# A minibinder on the strands and loops of a Lawsonella DUF306 protein

The binder covered a patch of β-strands and adjoining loops on a DUF306 domain-containing protein from Lawsonella. Leucines, valines and proline made much of this surface nonpolar, with lysine and histidine among them. The binder, a 71-residue miniprotein, faced it mainly with three strands.

Target sequence: MKRFPIRTLRAPLAGALALIASTALSTGIASACLPQPTPIIEGINWHYLSPDGGHLKLENGKVSGSDSCNLVFGNYTITRSPAGNVLTFGPIATTSRYCSQGQATQQAFTALFSRPNGYKVVTLPGGEQHLSLYLAGTKGVLSTNTMVFSNRNTHPEKH

Starting binder sequence: MAEDLRVVFPDYAPGVDLDAVARRARRIIRRERLEPGAVFVFDFEQDGKTYHATVRIKPDEISIAVAKIDN

Co-folded model of the target and the binder:
């Protein structure tokens, strides 16, 4: 039997609502069942982090961009696997320009197009995203095989 | 030598031991003989958290962007 005015027992009402632990369980179970978000790499123009430049966009099964010297275009497929998502390229066509600079960048793009690639996306403070593309199975180990891209074309200068 | 360039952290990274991150980046640059224009990444752990470092070797500086990774 309540002996206190309802207004005076506001804290006990909050305590009684806390005894409804069923709401906390329901919330926890719902959260645990949600699918893990996958990194979204399609529909974004990815700028290669190199002084020579270069960029790629993946959209609707088509890749387009530049290896710094030549335009590139062709097909791609993203395959899910237990070891993670893998990005592979179909046939790639390029323009045939000769450039006296950027050969290392062109070679990096050629390697990228000829191998299965693992990828990950990291969001920096401030919202810039970095995409790392690496030989599938190597988890982006430091090597000449890892390429890093940004969703932004410019970098602030620091002095 | 590129490993002797000043290190700059363009983003706010509270609680991160930035000196340790810089030392690791310089060690990699020296070991691999990296030159300006190179970019590389590494992950590191601190206080039970995982972080991602993106290292860019610019002509005048080594720029290191540090991001916390949620797993």

All structures were predicted, and every change in binding was computed from them rather than measured.

At the start, Val39 on the binder's first strand rested against target Leu49 and Val148, while binder Asp43 formed a salt bridge with target Lys120. On the second strand, His52 met target Val122, and Thr54 hydrogen-bonded to target His130. The third strand laid Ala65 and Ala67 against target Leu124. Each design below was made by mutating the best binder so far, the incumbent, and was compared with it.

## The binder's strands and the surface around target Leu124

The first design changed valine 8 to threonine, valine 66 to arginine and isoleucine 69 to leucine. Val8, in a loop, had no lasting contact, third-strand Val66 grazed target Pro125, and loop residue Ile69 grazed target Lys120. The design ranked lower. Leu69 and the binder's Ala67 now leaned on target Val122, while Arg66 only brushed target Leu124 and Pro125. These contacts did not explain the loss.

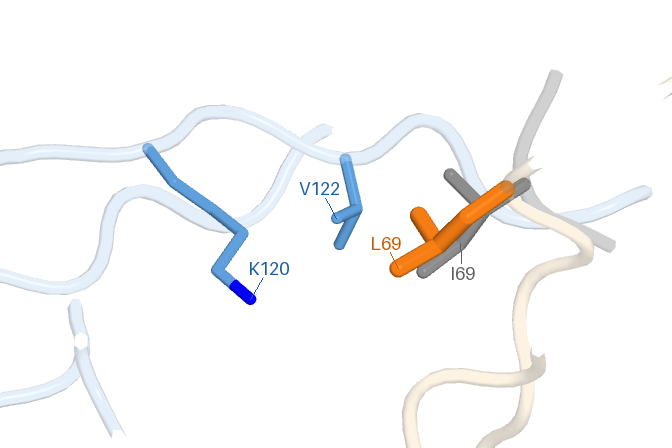
Isoleucine 69 to leucine, with the old side chain in gray, the new one in orange, and target Lys120 and Val122 in blue. In every panel, a dashed line is a polar contact in that particular model; a bond that most other predictions lack is treated as absent in the text.

Valine 41 to tryptophan was paired with alanine 65 to asparagine. First-strand Val41 had lightly touched target Ser132, Gly140, Leu142, Thr146 and Val148, and Ala65 had sat against target Leu124. The pair was predicted to bind far worse. Trp41 spread over target Lys120, Ser132, Tyr134, Gly140 and Thr146, hydrogen-bonding to the serine, and Asn65 met target Leu124 and His130. Despite the added contacts, the larger side chains may have crowded a closely fitted surface.

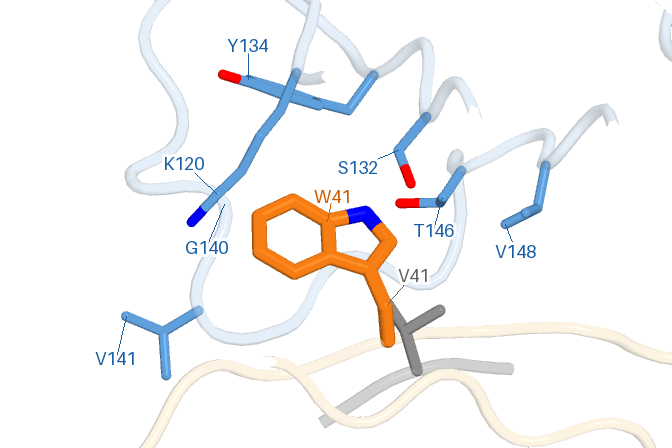
Valine 41 to tryptophan, among target Lys120, Ser132, Tyr134, Gly140 and Thr146.

Next came aspartate 11 to glutamate and alanine 67 to serine. Loop residue Asp11 had rested on target Pro125, and Ala67 on target Leu124. These mutations were predicted to impair binding greatly. Glu11 kept the proline contact and added a hydrogen bond to the backbone of target Gly126, but Ser67 only skimmed target Thr123, Leu124 and Pro125. A hydroxyl may have suited the leucine surface poorly, although neither mutation was tested alone.

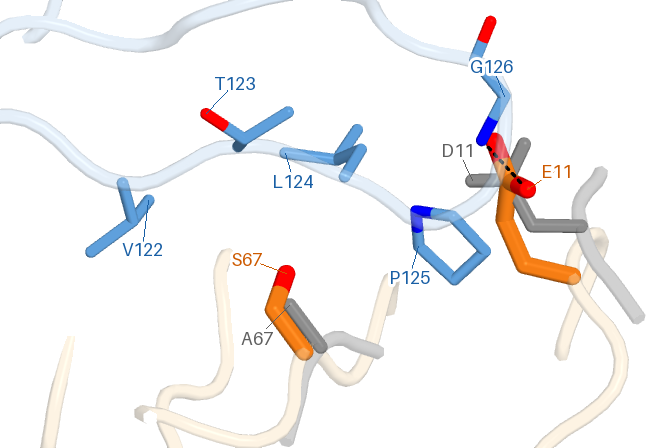
Alanine 67 to serine and aspartate 11 to glutamate, along target Val122 through Gly126.

## The binder's loops, helix and sheet face

Valine 8 to isoleucine and serine 63 to tyrosine altered a loop position and a third-strand position, neither in regular contact with the target. The design ranked about level, and the incumbent stayed. Ile8 remained clear of the target and Tyr63 just reached target Glu157, apparently too lightly to matter.

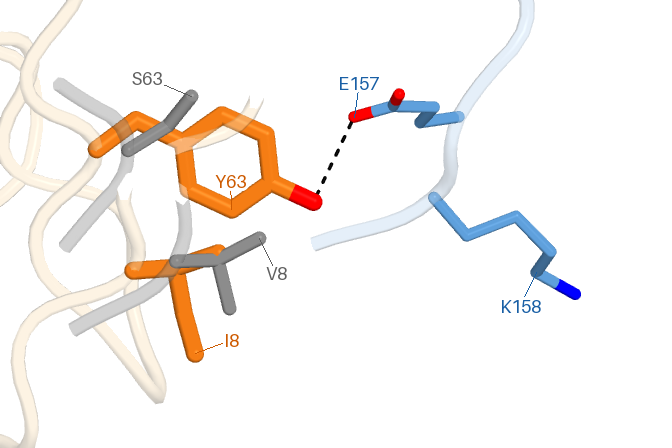
Serine 63 to tyrosine and valine 8 to isoleucine, with target Glu157 and Lys158.

Aspartate 11 to tryptophan replaced the side chain on target Pro125, while glutamate 32 to alanine changed a helix residue with no persistent contact. This design was predicted to bind much worse. It could not be placed reliably on the target, so its contacts were unknown. One possibility was that the indole ring was too bulky beside the target's loop.

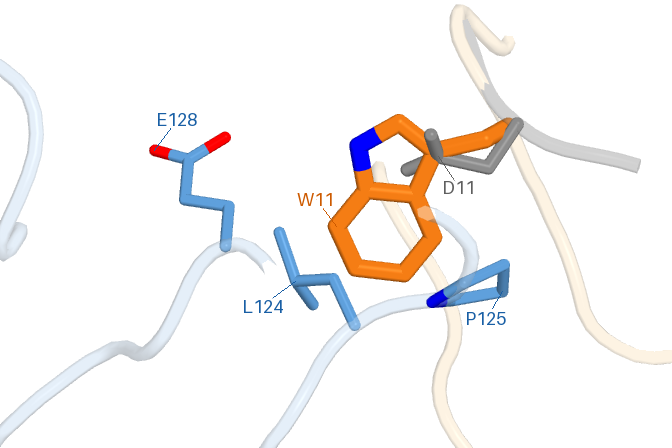
Aspartate 11 to tryptophan, overlaid on the earlier design's pose near target Leu124, Pro125 and Glu128.

Arginine 56 to tyrosine was combined with alanine 67 to glutamate. Second-strand Arg56 had lain against target Leu49 and His155, hydrogen-bonding to the histidine, and Ala67 had met target Leu124. The combination ranked far lower, and no dependable binding arrangement emerged. Burying a carboxylate against leucine is generally costly, which made Glu67 a plausible cause without clearing Tyr56.

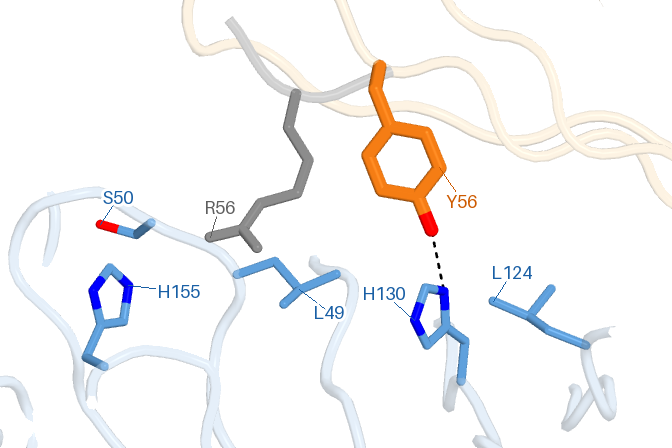
Arginine 56 to tyrosine, with target Leu49, Ser50, Leu124, His130 and His155.

Another design carried arginine 6 to glutamate, histidine 52 to arginine and lysine 58 to tryptophan. His52 had contacted target Val122, whereas loop residue Arg6 and second-strand Lys58 had no stable partners on the target. The set was predicted to diminish binding sharply and left the binder's placement uncertain. Arg52 might have brought positive charge too near target Lys120, but there were no reliable contacts to confirm this.

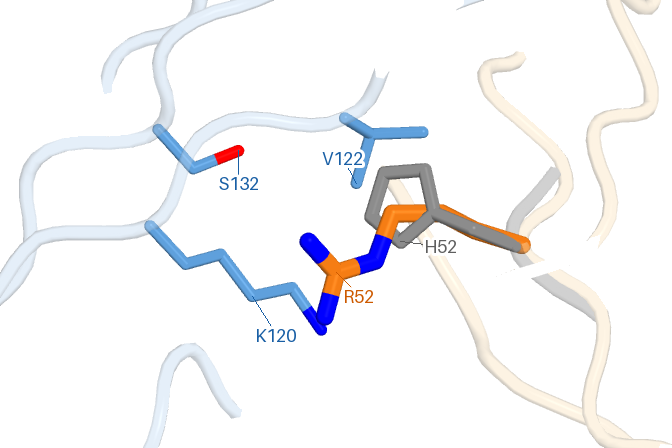
Histidine 52 to arginine, overlaid on the earlier design's pose beside target Lys120, Val122 and Ser132.

Valine 8 to isoleucine was tried again, now with glutamate 61 to valine on the third strand. Neither original residue had engaged the target consistently. Predicted binding was essentially unchanged, and the mutations were not kept. The replacements also stayed off the interface, which probably explained the tolerance.

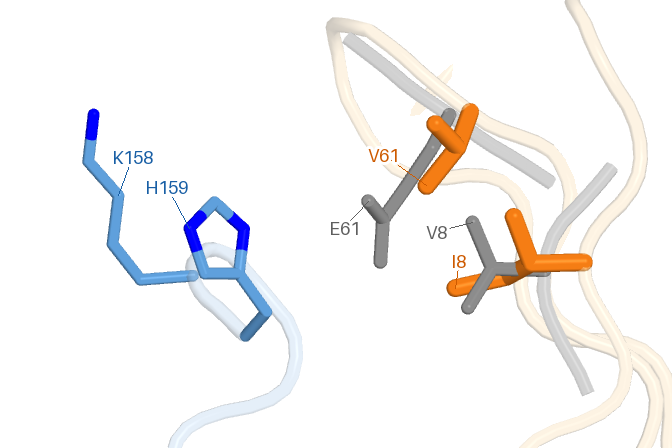
Valine 8 to isoleucine and glutamate 61 to valine, with target Lys158 and His159.

## The patch around target Leu49

Aspartate 11 to phenylalanine and valine 39 to tryptophan put aromatic rings where Asp11 had met target Pro125 and Val39 had met target Leu49 and Val148. The design ranked far below the incumbent and yielded no trustworthy complex. Either ring could have overfilled a space fitted to a short side chain.

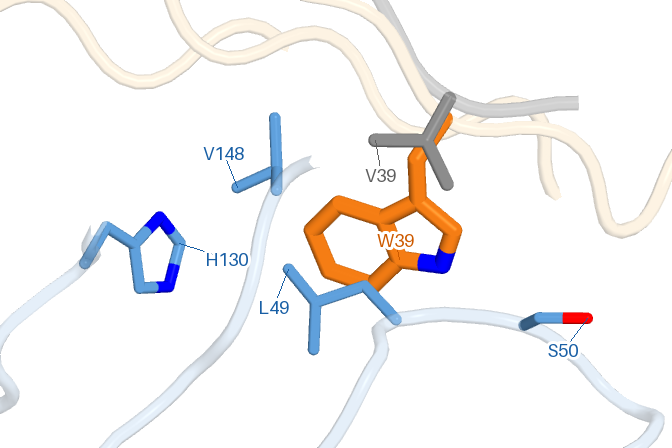
Valine 39 to tryptophan, with target Leu49, Ser50, His130 and Val148.

Arginine 56 to isoleucine came with alanine 67 to asparagine. The arginine had touched target Leu49 and His155, and the alanine target Leu124. This binder was predicted to bind worse. It settled in a different pose, with Ile56 on target Pro51 and Asn67 on target Pro125. The shift suggested that the original fit had been disturbed, perhaps by the larger, polar residue at position 67.

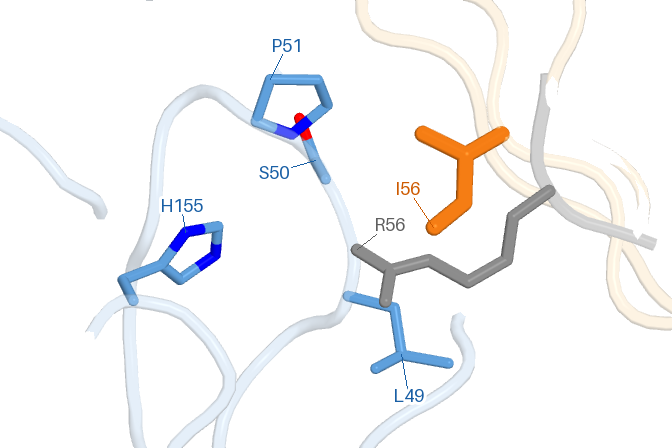
Arginine 56 to isoleucine, with target Leu49, Ser50, Pro51 and His155.

Valine 39 to alanine, valine 66 to leucine and alanine 67 to phenylalanine redistributed nonpolar bulk. Val39 had nestled against target Leu49 and Val148, Val66 had grazed target Pro125, and Ala67 had lain on target Leu124. Together they were predicted to impair binding severely, and the binder's position could not be resolved. A gap at position 39 or crowding at 67 may have spoiled the fit, even with nonpolar chemistry preserved.

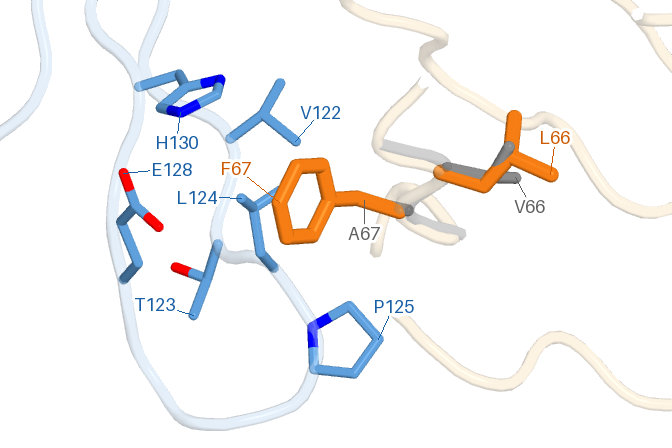
Alanine 67 to phenylalanine and valine 66 to leucine, overlaid on the earlier design's pose near target Val122, Leu124 and Pro125.

Isoleucine 28 to arginine, glutamate 35 to lysine and arginine 56 to glutamine followed. Helix residue Ile28 had brushed target Leu142, loop residue Glu35 had no sustained contact, and Arg56 had engaged target Leu49 and His155. The design was predicted to bind better and became the incumbent with all three mutations. Arg28 hydrogen-bonded to target Ser143, Lys35 stayed free of the target, and Gln56 retained target Leu49. The hydrogen bond to target His155 therefore seemed dispensable, but the gain could not be assigned to one mutation.

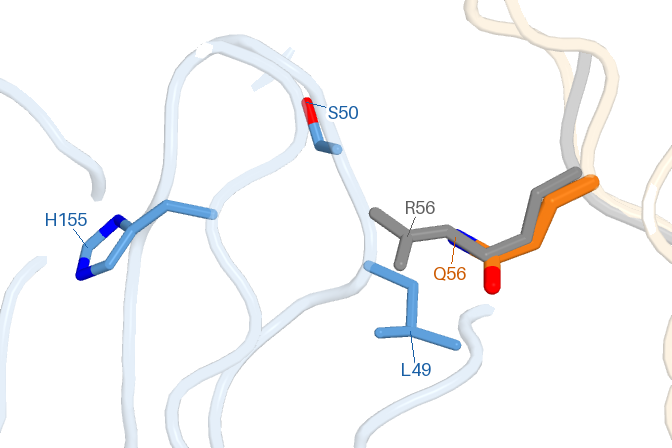
Arginine 56 to glutamine, with target Leu49, Ser50 and His155.

## Target Lys120 and the Leu142 loop

Threonine 50 to serine and isoleucine 69 to glutamate were made on this incumbent. Second-strand Thr50 had no regular contact, and Ile69 had only skimmed target Lys120. The pair was predicted to improve binding, and both were carried forward. Glu69 formed a salt bridge with target Lys120, while Ser50 stayed off the interface. Charge pairing was the likelier explanation, though it was not isolated.

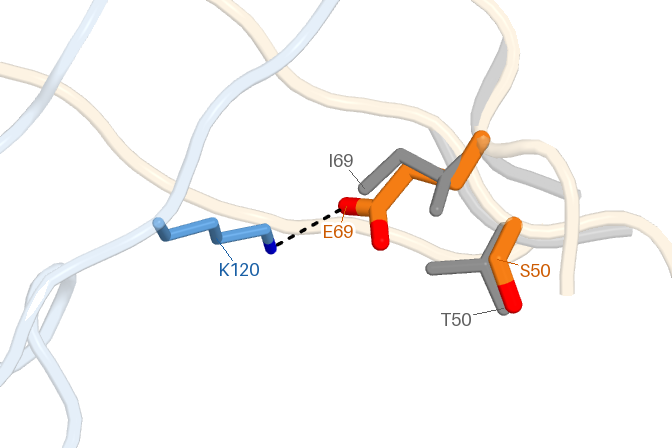
Isoleucine 69 to glutamate and threonine 50 to serine, with target Lys120 and the old binder overlaid on the new pose.

Valine 39 to leucine and valine 66 to isoleucine accompanied a reversion, glutamate 69 to isoleucine. Val39 had contacted target Leu49 and Val148, Val66 had brushed target Leu124 and Pro125, and Glu69 had paired with target Lys120. The design ranked much lower, with no credible placement. Removing the salt bridge probably contributed, but earlier binders had docked with Ile69, so Leu39 or Ile66 was also suspect.

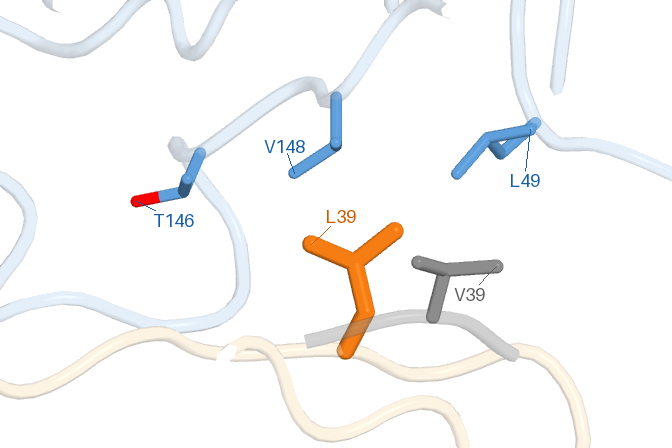
Valine 39 to leucine, with target Leu49, Thr146 and Val148.

Arginine 31 to glutamine changed a helix residue without lasting contact, and glutamate 69 to arginine changed a salt-bridge partner of target Lys120. These mutations were predicted to diminish binding greatly. Gln31 remained unengaged, whereas Arg69 put a positive charge close to that lysine. Exchanging attraction for repulsion was the likely cause.

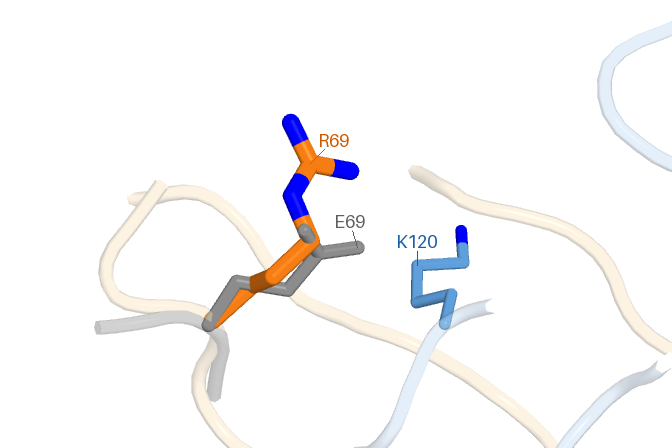
Glutamate 69 to arginine, beside target Lys120.

Arginine 28 to isoleucine, a reversion, was joined by glutamate 61 to glycine. In the incumbent, Arg28 had only grazed target Val141 and Ser143, and Glu61 had no consistent contact. The mutations were predicted to boost binding, and both were kept. Ile28 now sat against target Leu142, Gly61 remained off the interface, and binder Asp11 gained a hydrogen bond to the backbone of target Gly126. Nonpolar packing may have helped, but Ile28 had only brushed that leucine at the start, so Gly61 or the earlier mutations may have adjusted the fit.

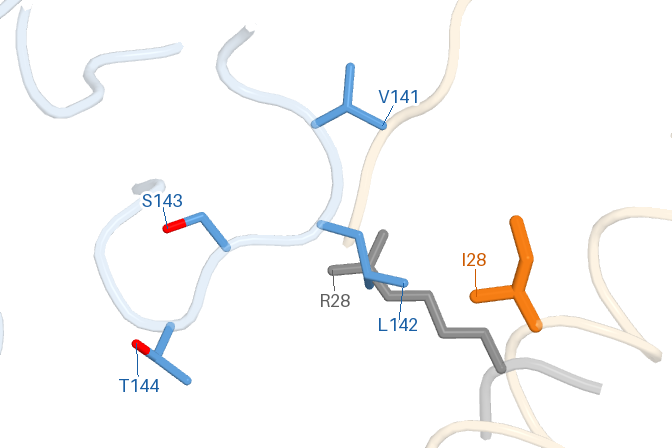
Arginine 28 to isoleucine, along target Val141, Leu142, Ser143 and Thr144.

## The whole interface

That design was the best overall and ranked far higher than the start, from which it differed by Lys35, Ser50, Gln56, Gly61 and Glu69. Its interface was predicted with confidence.

Final binder sequence: MAEDLRVVFPDYAPGVDLDAVARRARRIIRRERLKPGAVFVFDFEQDGKSYHATVQIKPDGISIAVAKEDN

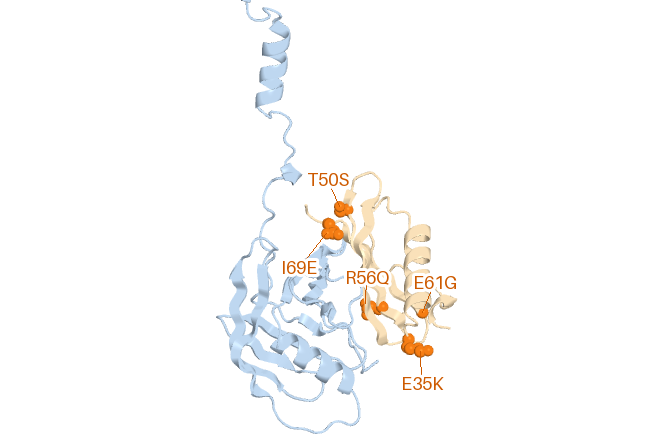
The final complex, with the target in pale blue, the binder in pale orange, and side chains that differ from the start as orange spheres.

The predictions favored compact nonpolar side chains on the binder's sheet: Val39 against target Leu49 and Val148, Val41 against target Val148, Ala65 against target Leu124, and Ala67 against target Val122 and Leu124. Around them, His52 met target Lys120 and Val122, Thr54 hydrogen-bonded to target His130, and Gln56 lay on target Leu49. They also favored acidic partners for target Lys120, supplied by Asp43 and Glu69, and a short Asp11 beside target Pro125 and Gly126. From the binder's helix, Ile28 and Glu32 covered target Leu142.

Because mutations came in groups, the cautions remained inferences. The predictions disfavored designs with positive charge at binder positions 52 or 69, larger or polar replacements for Ala65 and Ala67, added bulk at 11 or 41, or a change of size at 39. Overall, they favored keeping the sheet's close nonpolar fit and placing complementary charge beside it.